# A helical minibinder on the strands and loop of ribosomal protein bL21

The binder covered a patch of large ribosomal subunit protein bL21 made of β-strands and an adjoining loop. Greasy side chains lay in the middle of this surface, with arginines and a glutamine along one flank.

Target sequence: MFAVIRTGGKQYRVSPDTVLKVEKLDAEAGATVTFTDVLAVGGESGTTIGAPLVAGATVTATVIAQDRLDTVIIFKKRRRQNSRRKNGHRQPVTVLRIAAINAA

Starting binder, 71 residues: GSPEEEAEEIFLRHLDRIYNMVERGEITPEEYREFFMEAFRRAEGVEDREAMEREMRRFMAWVRERIRRRQ

Structure prediction before any mutation:
Amino acid sequence: MFAVIRTGGKQYRVSPDTVLKVEKLDAEAGATVTFTDVLAVGGESGTTIGAPLVAGATVTATVIAQDRLDTVIIFKKRRRQNSRRKNGHRQPVTVLRIAAINAA
Amino acid sequence: GSPEEEAEEIFLRHLDRIYNMVERGEITPEEYREFFMEAFRRAEGVEDREAMEREMRRFMAWVRERIRRRQ
Repeated sequence: MFAVIRTGGKQYRVSPDTVLKVEKLDAEAGATVTFTDVLAVGGESGTTIGAPLVAGATVTATVIAQDRLDTVIIFKKRRRQNSRRKNGHRQPVTVLRIAAINAA
Repeated sequence: GSPEEEAEEIFLRHLDRIYNMVERGEITPEEYREFFMEAFRRAEGVEDREAMEREMRRFMAWVRERIRRRQ
């Protein structure tokens, strides 16, 4: 069973026990987060696609940690001496473990 | 990441494009479902970044043609 959720302007295909990093959410480690922006739910009997949301579907997750990602250094093609910025932008993220997918 | 993870990221970015289109009113909810399912079909079994890029380029061309012809 899987779901496609949208959070922080991005989409994720997840299954129970998937660990993922999403745009920062205001929640403490150990808290349960419920996602209602579910775009699709799939299983053995087929895939349900929302329009754009699957009404009544939810995905629950447990917050593992609040963390930061290292950002890929972007080279400026025209300025080689300034192409690397050592103070790379670190994206705040929330690390989650998917608990359940409720298809409604 | 792995080749499969790279392909997945490409696939999901294209789903996001279709989502943004329905949010902006550029396509109908019915078109969104059709396009979403077509993207899934085309991505099935594709595990390589280059292959997924190729499939998603073809998918977007198909989408644009469907939008153009609905008039």

Every structure and binding outcome described here came from computation, and none was measured.

Two binder helices faced the target. Helix 1 ran past target Arg13, Gln11 and Arg6 toward Pro52. Helix 2 lay over target Phe2, Val4, Leu39, Ala40 and the stretch from Ile49 to Pro52. Each candidate carried one or more swaps in the binder and was compared with the parent sequence, meaning the best design up to that point.

## The hydrophobic patch and its neighboring loop

The first candidate combined p.Leu15Lys, p.Arg33Thr and p.Phe36Tyr. Leu15 had grazed target Gln11, Arg33 had lain against target Ile49 and hydrogen-bonded to its backbone, and Phe36 had covered target Val4, Leu39, Ala40 and Ile49. This variant was predicted to lose much of its affinity and was dropped. It had no reliable placement on the target. Burying a hydroxyl, adding a charge or shortening the arginine could each have been responsible.

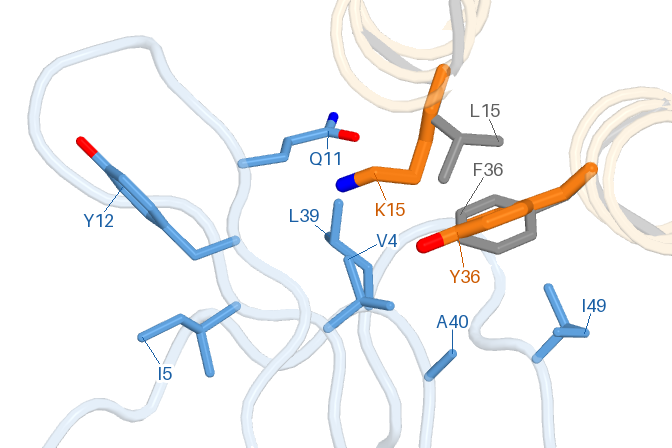
Swaps p.Phe36Tyr and p.Leu15Lys are laid onto the earlier pose near target Val4, Gln11, Leu39 and Ile49, with old side chains gray, new ones orange and target residues blue. In every panel, a dashed line is a polar contact in that particular model; some don't hold up in repeat predictions, and the text doesn't count them.

Next came p.Tyr32Phe alone, at a ring that had rested on target Ile49, Gly50 and Pro52. Following this swap, the target was predicted to be bound better, and the candidate became the parent sequence. Phe32 kept the same partners, while binder Phe40 moved from target Val4 toward Ala40 and Ile49, and binder Phe36 left target Val4 and Ala40. Removing the hydroxyl may have let helix 2 settle differently in this background.

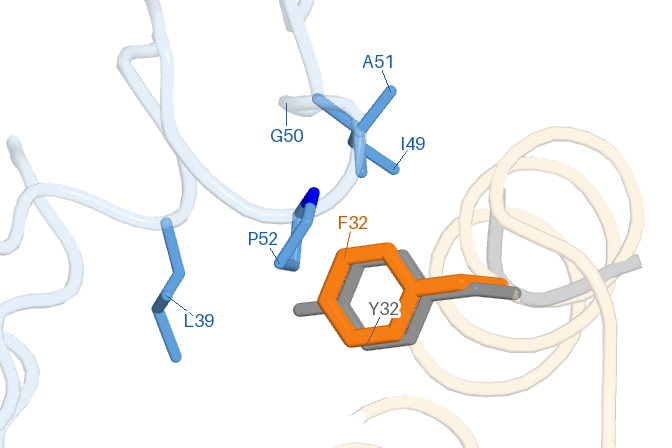
Swap p.Tyr32Phe is shown beside target Ile49, Gly50, Ala51 and Pro52.

## The arginine flank and the proline end

The following candidate carried p.Phe11Met, p.Asp16Glu and p.Phe40Leu. Phe11 had leaned on target Arg13, Asp16 had formed a salt bridge with target Arg6, and Phe40 had met target Phe2, Ala40 and Ile49. Set against the parent sequence, the variant was predicted to bind tighter, and it took over as parent. Met11 and Leu40 touched the target only lightly. Glu16 traded the salt bridge for packing on target Lys10 and Gln11 and a hydrogen bond to the latter's backbone. Binder Phe36 regained target Val4, so trimming bulky rings perhaps helped it seat, though no single swap could be credited.

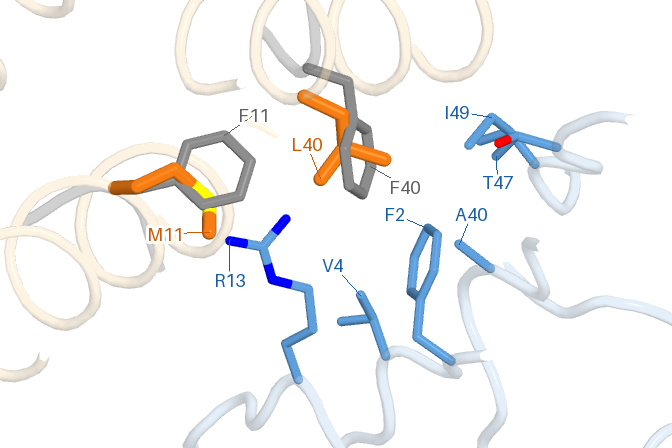
Swaps p.Phe40Leu and p.Phe11Met are shown with target Phe2, Arg13, Ala40 and Ile49.

The swap p.Val22Phe enlarged a side chain that had touched target Pro52. With it, the binder's modelled hold on the target was essentially unchanged, and the parent sequence stayed. Phe22 met the same proline, while binder Pro29 lost touch with target Ala51. The extra bulk apparently found little new surface to cover.

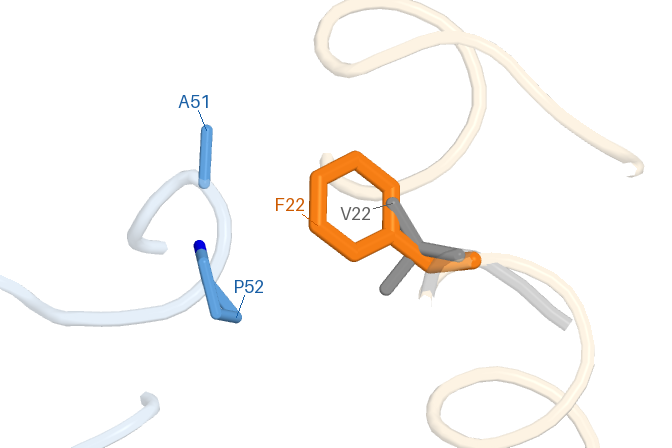
Swap p.Val22Phe is shown next to target Ala51 and Pro52.

Another candidate joined p.Met11Phe, p.Glu16Asp, p.Phe36Met and p.Gly45Arg. Met11 had skimmed target Arg13, Glu16 had engaged target Lys10 and Gln11, Phe36 had spanned the hydrophobic patch, and Gly45 had sat in a binder loop without steady contact. The variant was predicted to bind the target worse and was set aside. Phe11 packed on target Arg13 and Asp16 recovered the bridge to target Arg6, but Met36 reached only target Ile49, and Arg45 found no partner. Lost coverage of the patch may have outweighed the restored salt bridge.

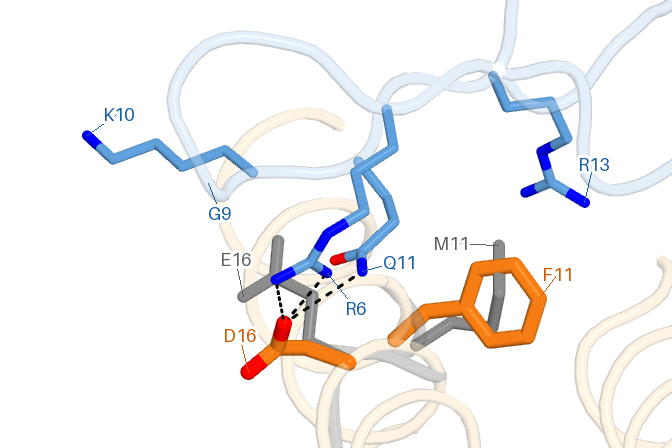
Swaps p.Glu16Asp and p.Met11Phe are shown near target Arg6, Lys10, Gln11 and Arg13.

The swaps p.Val22Phe, p.Glu23Met, p.Glu30Ala and p.Phe32Tyr were then made together. Val22 had touched target Pro52, neither glutamate had held a steady contact, and Phe32 had rested on target Ile49, Gly50 and Pro52. This variant gained predicted affinity and became the parent sequence. Phe22 and Tyr32 both packed on target Ala51 and Pro52, Tyr32 also covered Gly50, Met23 brushed Pro52, and Ala30 stayed clear. Farther along, binder Glu16 formed a salt bridge with target Arg6, and binder Leu15 made a backbone hydrogen bond to target Gln11. Since Phe22 alone had been neutral and Tyr32 undid an earlier gain, the benefit probably depended on the combination or on replacing the glutamates.

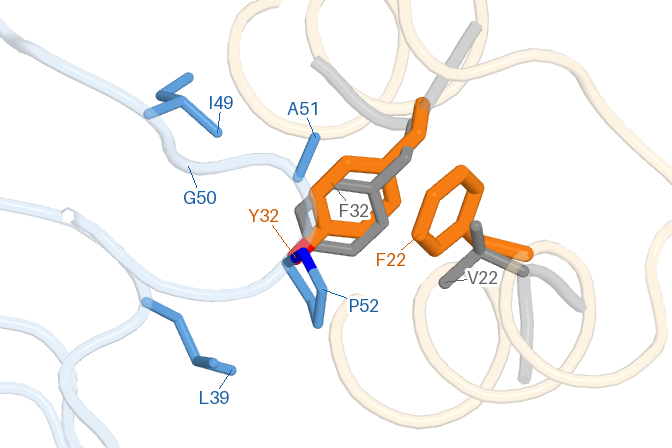
Swaps p.Phe32Tyr and p.Val22Phe are shown around target Gly50, Ala51 and Pro52.

## Where the two helices meet the strands

One candidate paired p.Leu15Asn with p.Phe22Leu and p.Phe36Leu. Leu15 had made its backbone bond to target Gln11, Phe22 had covered target Ala51 and Pro52, and Phe36 had bridged target Val4, Leu39, Ala40 and Ile49. Following these swaps, the target was expected to be bound far worse, so the parent sequence was kept. Asn15 only grazed target Gln11, Leu22 kept just target Pro52, and Leu36 just target Ile49. Leucine, although hydrophobic, seemed too small to stand in for the ring at 36, but the polar residue at 15 may also have hurt.

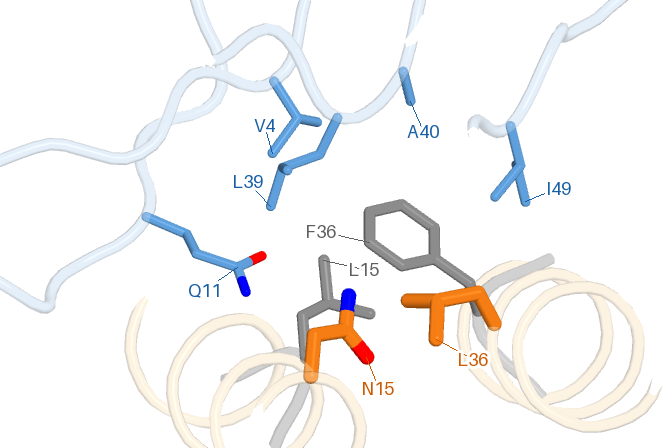
Swaps p.Phe36Leu and p.Leu15Asn are shown with target Val4, Gln11, Leu39, Ala40 and Ile49.

The next set was p.Glu8Gln, p.Leu12Val, p.Leu15Gln and p.Phe36Met. Glu8 had formed a salt bridge with target Arg13, Leu12 had packed on target Gln11 and Tyr12, and Leu15 and Phe36 had held the contacts just described. Compared with the parent sequence, the variant was predicted to bind much more weakly and was discarded. Uncharged Gln8 hardly reached the arginine, Val12 lost the tyrosine, Gln15 made only glancing contact, and Met36 again shrank to target Ile49. The loss was plausibly shared between both helices.

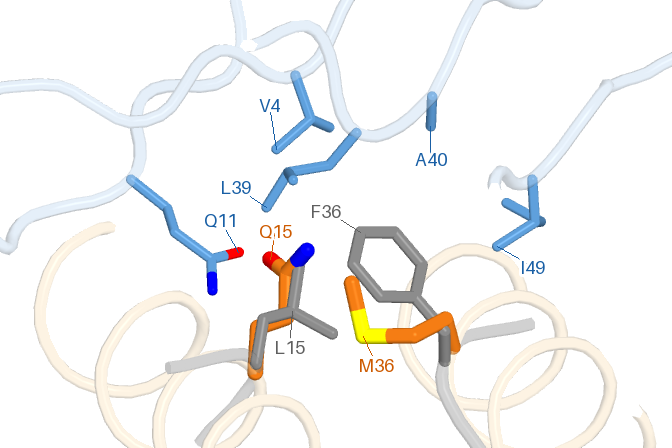
Swaps p.Phe36Met and p.Leu15Gln are shown near target Val4, Gln11, Leu39, Ala40 and Ile49.

Helix 1 then received p.Glu8Ala, p.Leu12Phe, p.Leu15Phe and p.Glu16Gln. The glutamates had paired with target Arg13 and Arg6, and the leucines had lain along target Gln11. With these swaps, the modelled hold loosened sharply, leaving the parent sequence in place. Phe12 spread over target Val4, Gln11, Tyr12 and Arg13, and Gln16 hydrogen-bonded to target Arg6 and Gln11. However, Ala8 lost contact, Phe15 hardly touched, and binder Tyr19 slipped off target Leu39 and Pro52. Broader packing at 12 apparently could not make up for this and for the missing salt bridges.

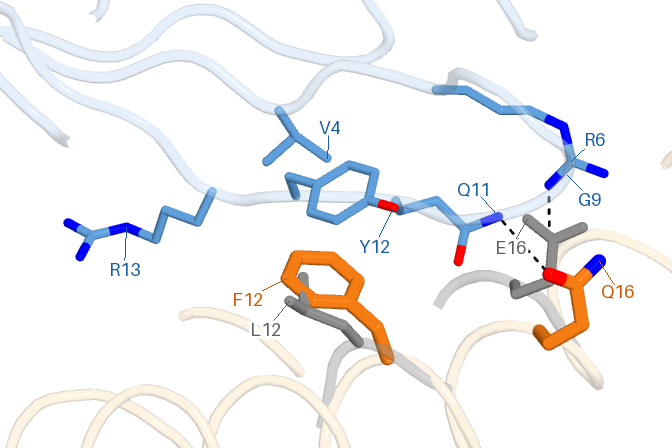
Swaps p.Leu12Phe and p.Glu16Gln are shown against target Val4, Arg6, Gln11, Tyr12 and Arg13.

A further candidate held p.Met11Leu, p.Tyr32Met, p.Arg33Phe and p.Met37Leu. Met11 had skimmed target Arg13, Tyr32 had covered target Gly50 to Pro52, Arg33 had bonded to the backbone of target Ile49, and Met37 had touched target Thr47 and Ile49. The variant was predicted to bind far worse and went no further. No dependable pose emerged. Removing both the ring at 32 and the hydrogen-bond donor at 33 may have left helix 2 without an anchor.

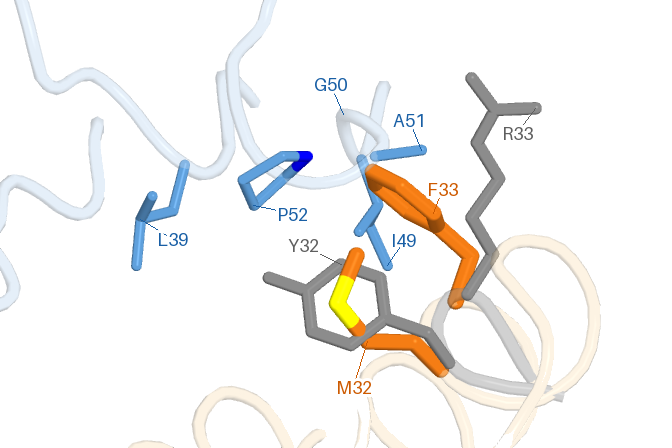
Swaps p.Arg33Phe and p.Tyr32Met are laid onto the earlier pose beside target Ile49, Gly50, Ala51 and Pro52.

## The strand edge around target Gln11

The swaps p.Leu12His, p.Leu15Phe, p.Glu16Phe and p.Met37Tyr each introduced a ring. The leucines had lined target Gln11, with Leu12 also on target Tyr12. Glu16 had engaged target Arg6 and Gln11, and Met37 target Thr47 and Ile49. This variant lost a great deal of predicted affinity and was not kept. His12 hydrogen-bonded to the backbone of target Gln11, and both phenylalanines packed on that residue, but Phe16 had no hold on target Arg6 and Tyr37 met only target Thr47. Crowding rings around the glutamine was probably a poor exchange for a charge pair.

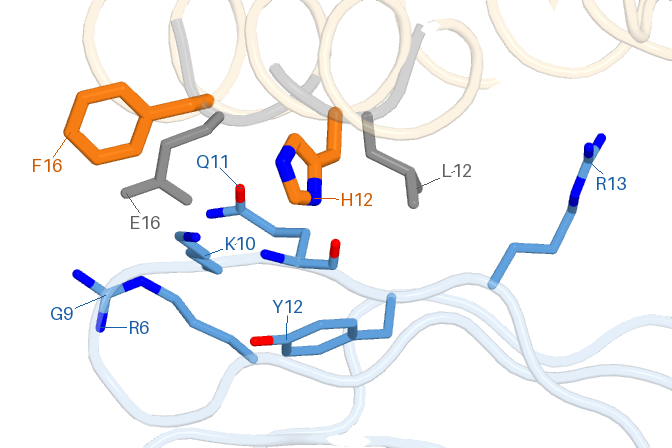
Swaps p.Leu12His and p.Glu16Phe are shown near target Arg6, Gln11 and Tyr12.

A more polar candidate combined p.Met11Gln, p.Leu12Asn, p.Glu16Thr and p.Asn20Glu. Met11 and Asn20 had lightly touched target Arg13 and Arg6 respectively, Leu12 had packed on target Gln11 and Tyr12, and Glu16 had bridged to target Arg6. Following these swaps, the target was predicted to be bound much worse than by the parent sequence, which remained. Asn12 and Thr16 hydrogen-bonded to the target backbone, Gln11 of the binder stayed marginal, and Glu20 found no steady partner. The Arg6 bridge disappeared, as did binder Glu8's bridge to target Arg13. New hydrogen bonds may have added little because they merely replaced bonds to water.

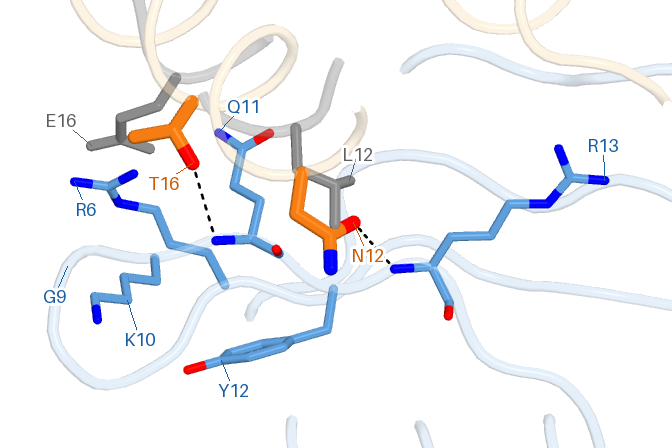
Swaps p.Leu12Asn and p.Glu16Thr are shown along target Arg6, Gln11, Tyr12 and Arg13.

Then came p.Glu16Gln, p.Asn20Ser and p.Arg33Phe. Glu16 had paired with target Arg6, Asn20 had brushed it, and Arg33 had bonded to the backbone of target Ile49. Against the parent sequence, this variant was computed to bind far more weakly and was dropped. The binder shifted, with Gln16 keeping a backbone bond to target Gln11, Ser20 losing contact and Phe33 merely packing on target Ile49. Binder Tyr32 also left target Gly50 and Ala51. Releasing a polar anchor on each helix could explain the drift.

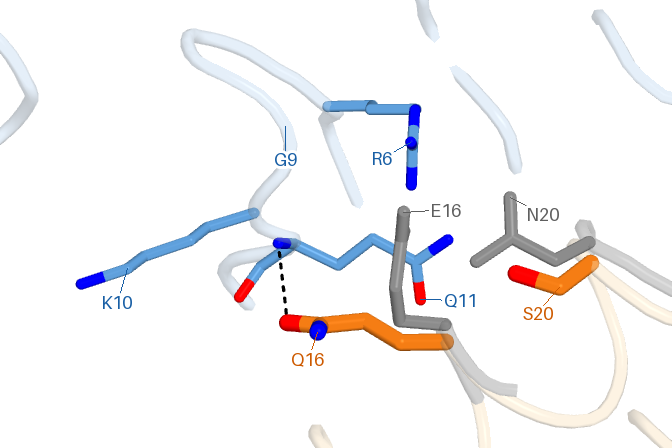
Swaps p.Glu16Gln and p.Asn20Ser are shown near target Arg6, Gly9, Lys10 and Gln11.

## The stretch from target Ile49 to Pro52

The single swap p.Phe22Leu replaced the ring lying on target Ala51 and Pro52. With it, the predicted hold was about the same, and the parent sequence kept Phe22. Leu22 retained only the proline, suggesting that the alanine contact was dispensable. This pointed to positions 15 and 36 as the likelier causes of the earlier loss involving Leu22.

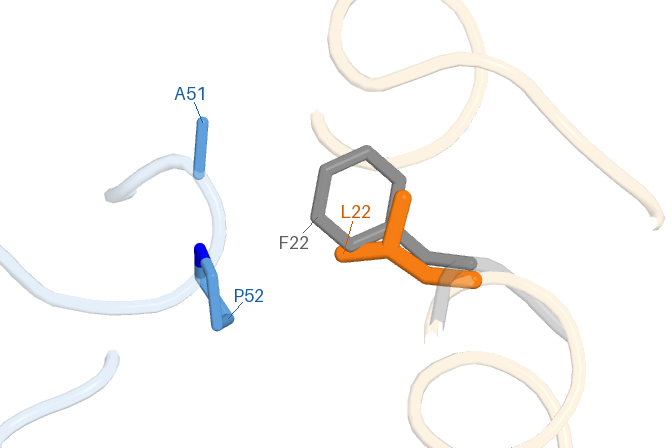
Swap p.Phe22Leu is shown beside target Ala51 and Pro52.

Another candidate carried p.Glu8Ile, p.Glu16Leu and p.Tyr32Gln. The glutamates had bridged to target Arg13 and Arg6, and Tyr32 had covered target Gly50 to Pro52. The variant was predicted to bind much worse and was set aside. It could not be placed with confidence. The chemistry looked inverted, with greasy residues facing charges and a polar one facing the nonpolar loop.

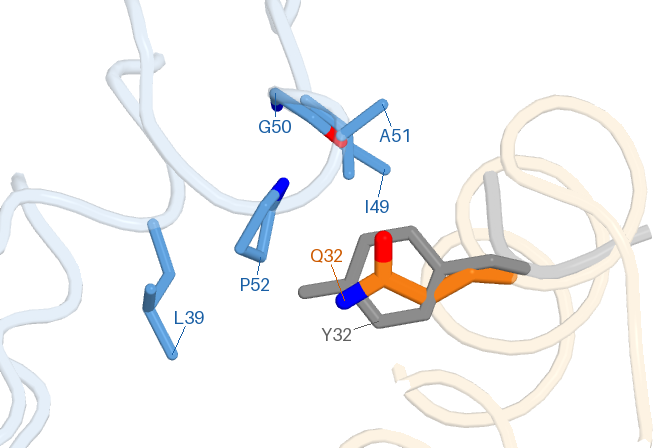
Swap p.Tyr32Gln is laid onto the earlier pose near target Ile49, Gly50, Ala51 and Pro52.

The swap p.Arg33Phe was also made alone, replacing the side chain that both packed on target Ile49 and hydrogen-bonded to its backbone. The variant lost much of its predicted affinity, and Arg33 stayed. Phe33 still packed on the isoleucine but could not donate the bond. On the other helix, binder Glu16 lost its bridge to target Arg6. The arginine thus seemed to help position the whole binder, and its removal may have sufficed to harm the earlier candidates carrying Phe33.

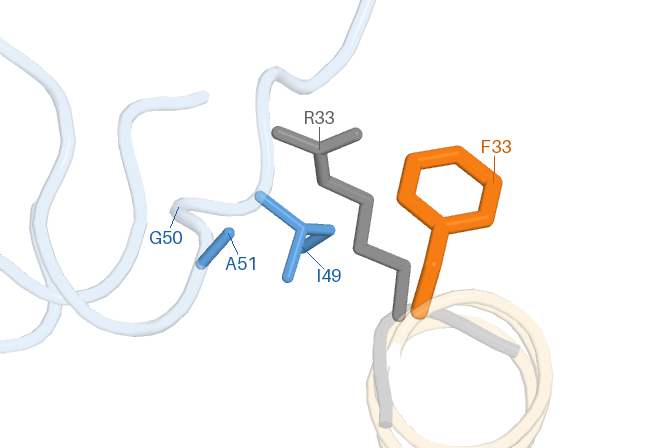
Swap p.Arg33Phe is shown with target Ile49, Gly50 and Ala51.

Helix 2 next took p.Tyr32Trp, p.Arg33Ile and p.Leu40Met. Tyr32 had rested on the target loop, Arg33 had held target Ile49, and Leu40 had grazed target Phe2, Arg13 and Thr47. Following these swaps, the target was expected to be bound far worse, and the parent sequence stood. The binder slid, putting Trp32 on the patch formerly under Phe36. Ile33 packed on target Ile49 without a hydrogen bond, Met40 met target Arg13, and binder Glu8 lost its salt bridge. An oversized ring and a missing anchor may together have pushed the helices out of register.

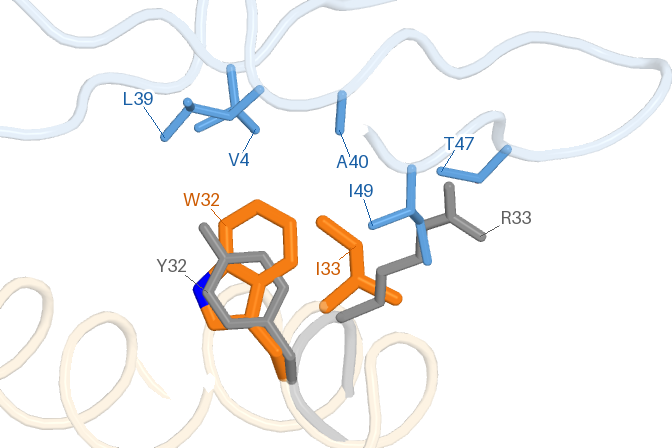
Swaps p.Tyr32Trp and p.Arg33Ile are shown with the old binder laid onto the new pose, near target Val4, Leu39, Ala40 and Ile49.

The swap p.Tyr32Leu changed only the ring over target Gly50, Ala51 and Pro52. Relative to the parent sequence, the variant was predicted to bind far more weakly and was not adopted. It had no trustworthy pose. Because phenylalanine had worked here, the likely need was a flat ring against the loop, which branched leucine could not supply.

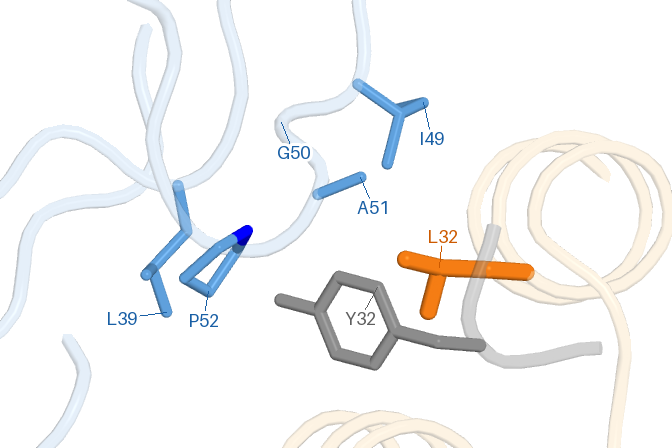
Swap p.Tyr32Leu is laid onto the earlier pose beside target Ile49, Gly50, Ala51 and Pro52.

## The whole interface

The best design was the standing parent sequence: GSPEEEAEEIMLRHLERIYNMFMRGEITPAEYREFFMEALRRAEGVEDREAMEREMRRFMAWVRERIRRRQ

It carried p.Phe11Met, p.Asp16Glu, p.Val22Phe, p.Glu23Met, p.Glu30Ala and p.Phe40Leu, with position 32 back at tyrosine. Its interface was modelled with confidence, and it was predicted to bind far better than the starting binder.

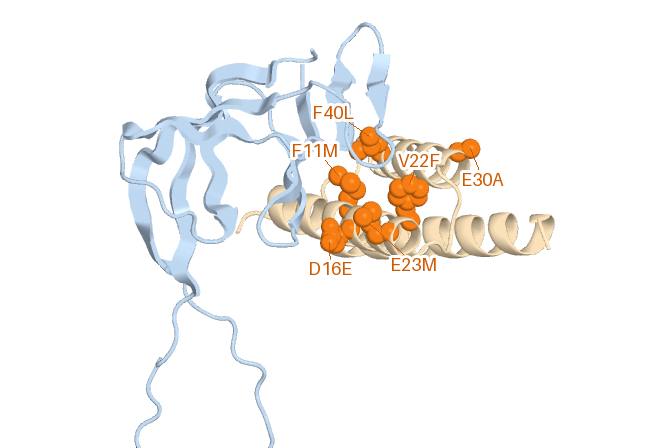
The final complex is shown with the target pale blue, the binder pale orange and side chains that differ from the start as orange spheres.

The predictions favored a binder with aromatic rings on the nonpolar surface and polar anchors around them. The clearest evidence, from single swaps, was for tyrosine or phenylalanine at binder position 32 over the target's Gly50 to Pro52 loop, and for arginine at 33 bonding to the backbone of target Ile49. Position 22, beside target Pro52, tolerated valine, leucine or phenylalanine.

Combined swaps gave less direct support for phenylalanine at 36 across target Val4, Leu39, Ala40 and Ile49, for acidic residues at 8 and 16 facing target Arg13 and Arg6, for leucines at 12 and 15 along target Gln11, and for methionine at 37 on target Thr47 and Ile49. Binder Tyr19 packed on target Arg6, Leu39 and Pro52 but was never varied. The changes the predictions argued against were replacing the rings at 32 or 36 with non-aromatic side chains, neutralizing the acids, and giving up the hydrogen bond at 33 for hydrophobic packing alone.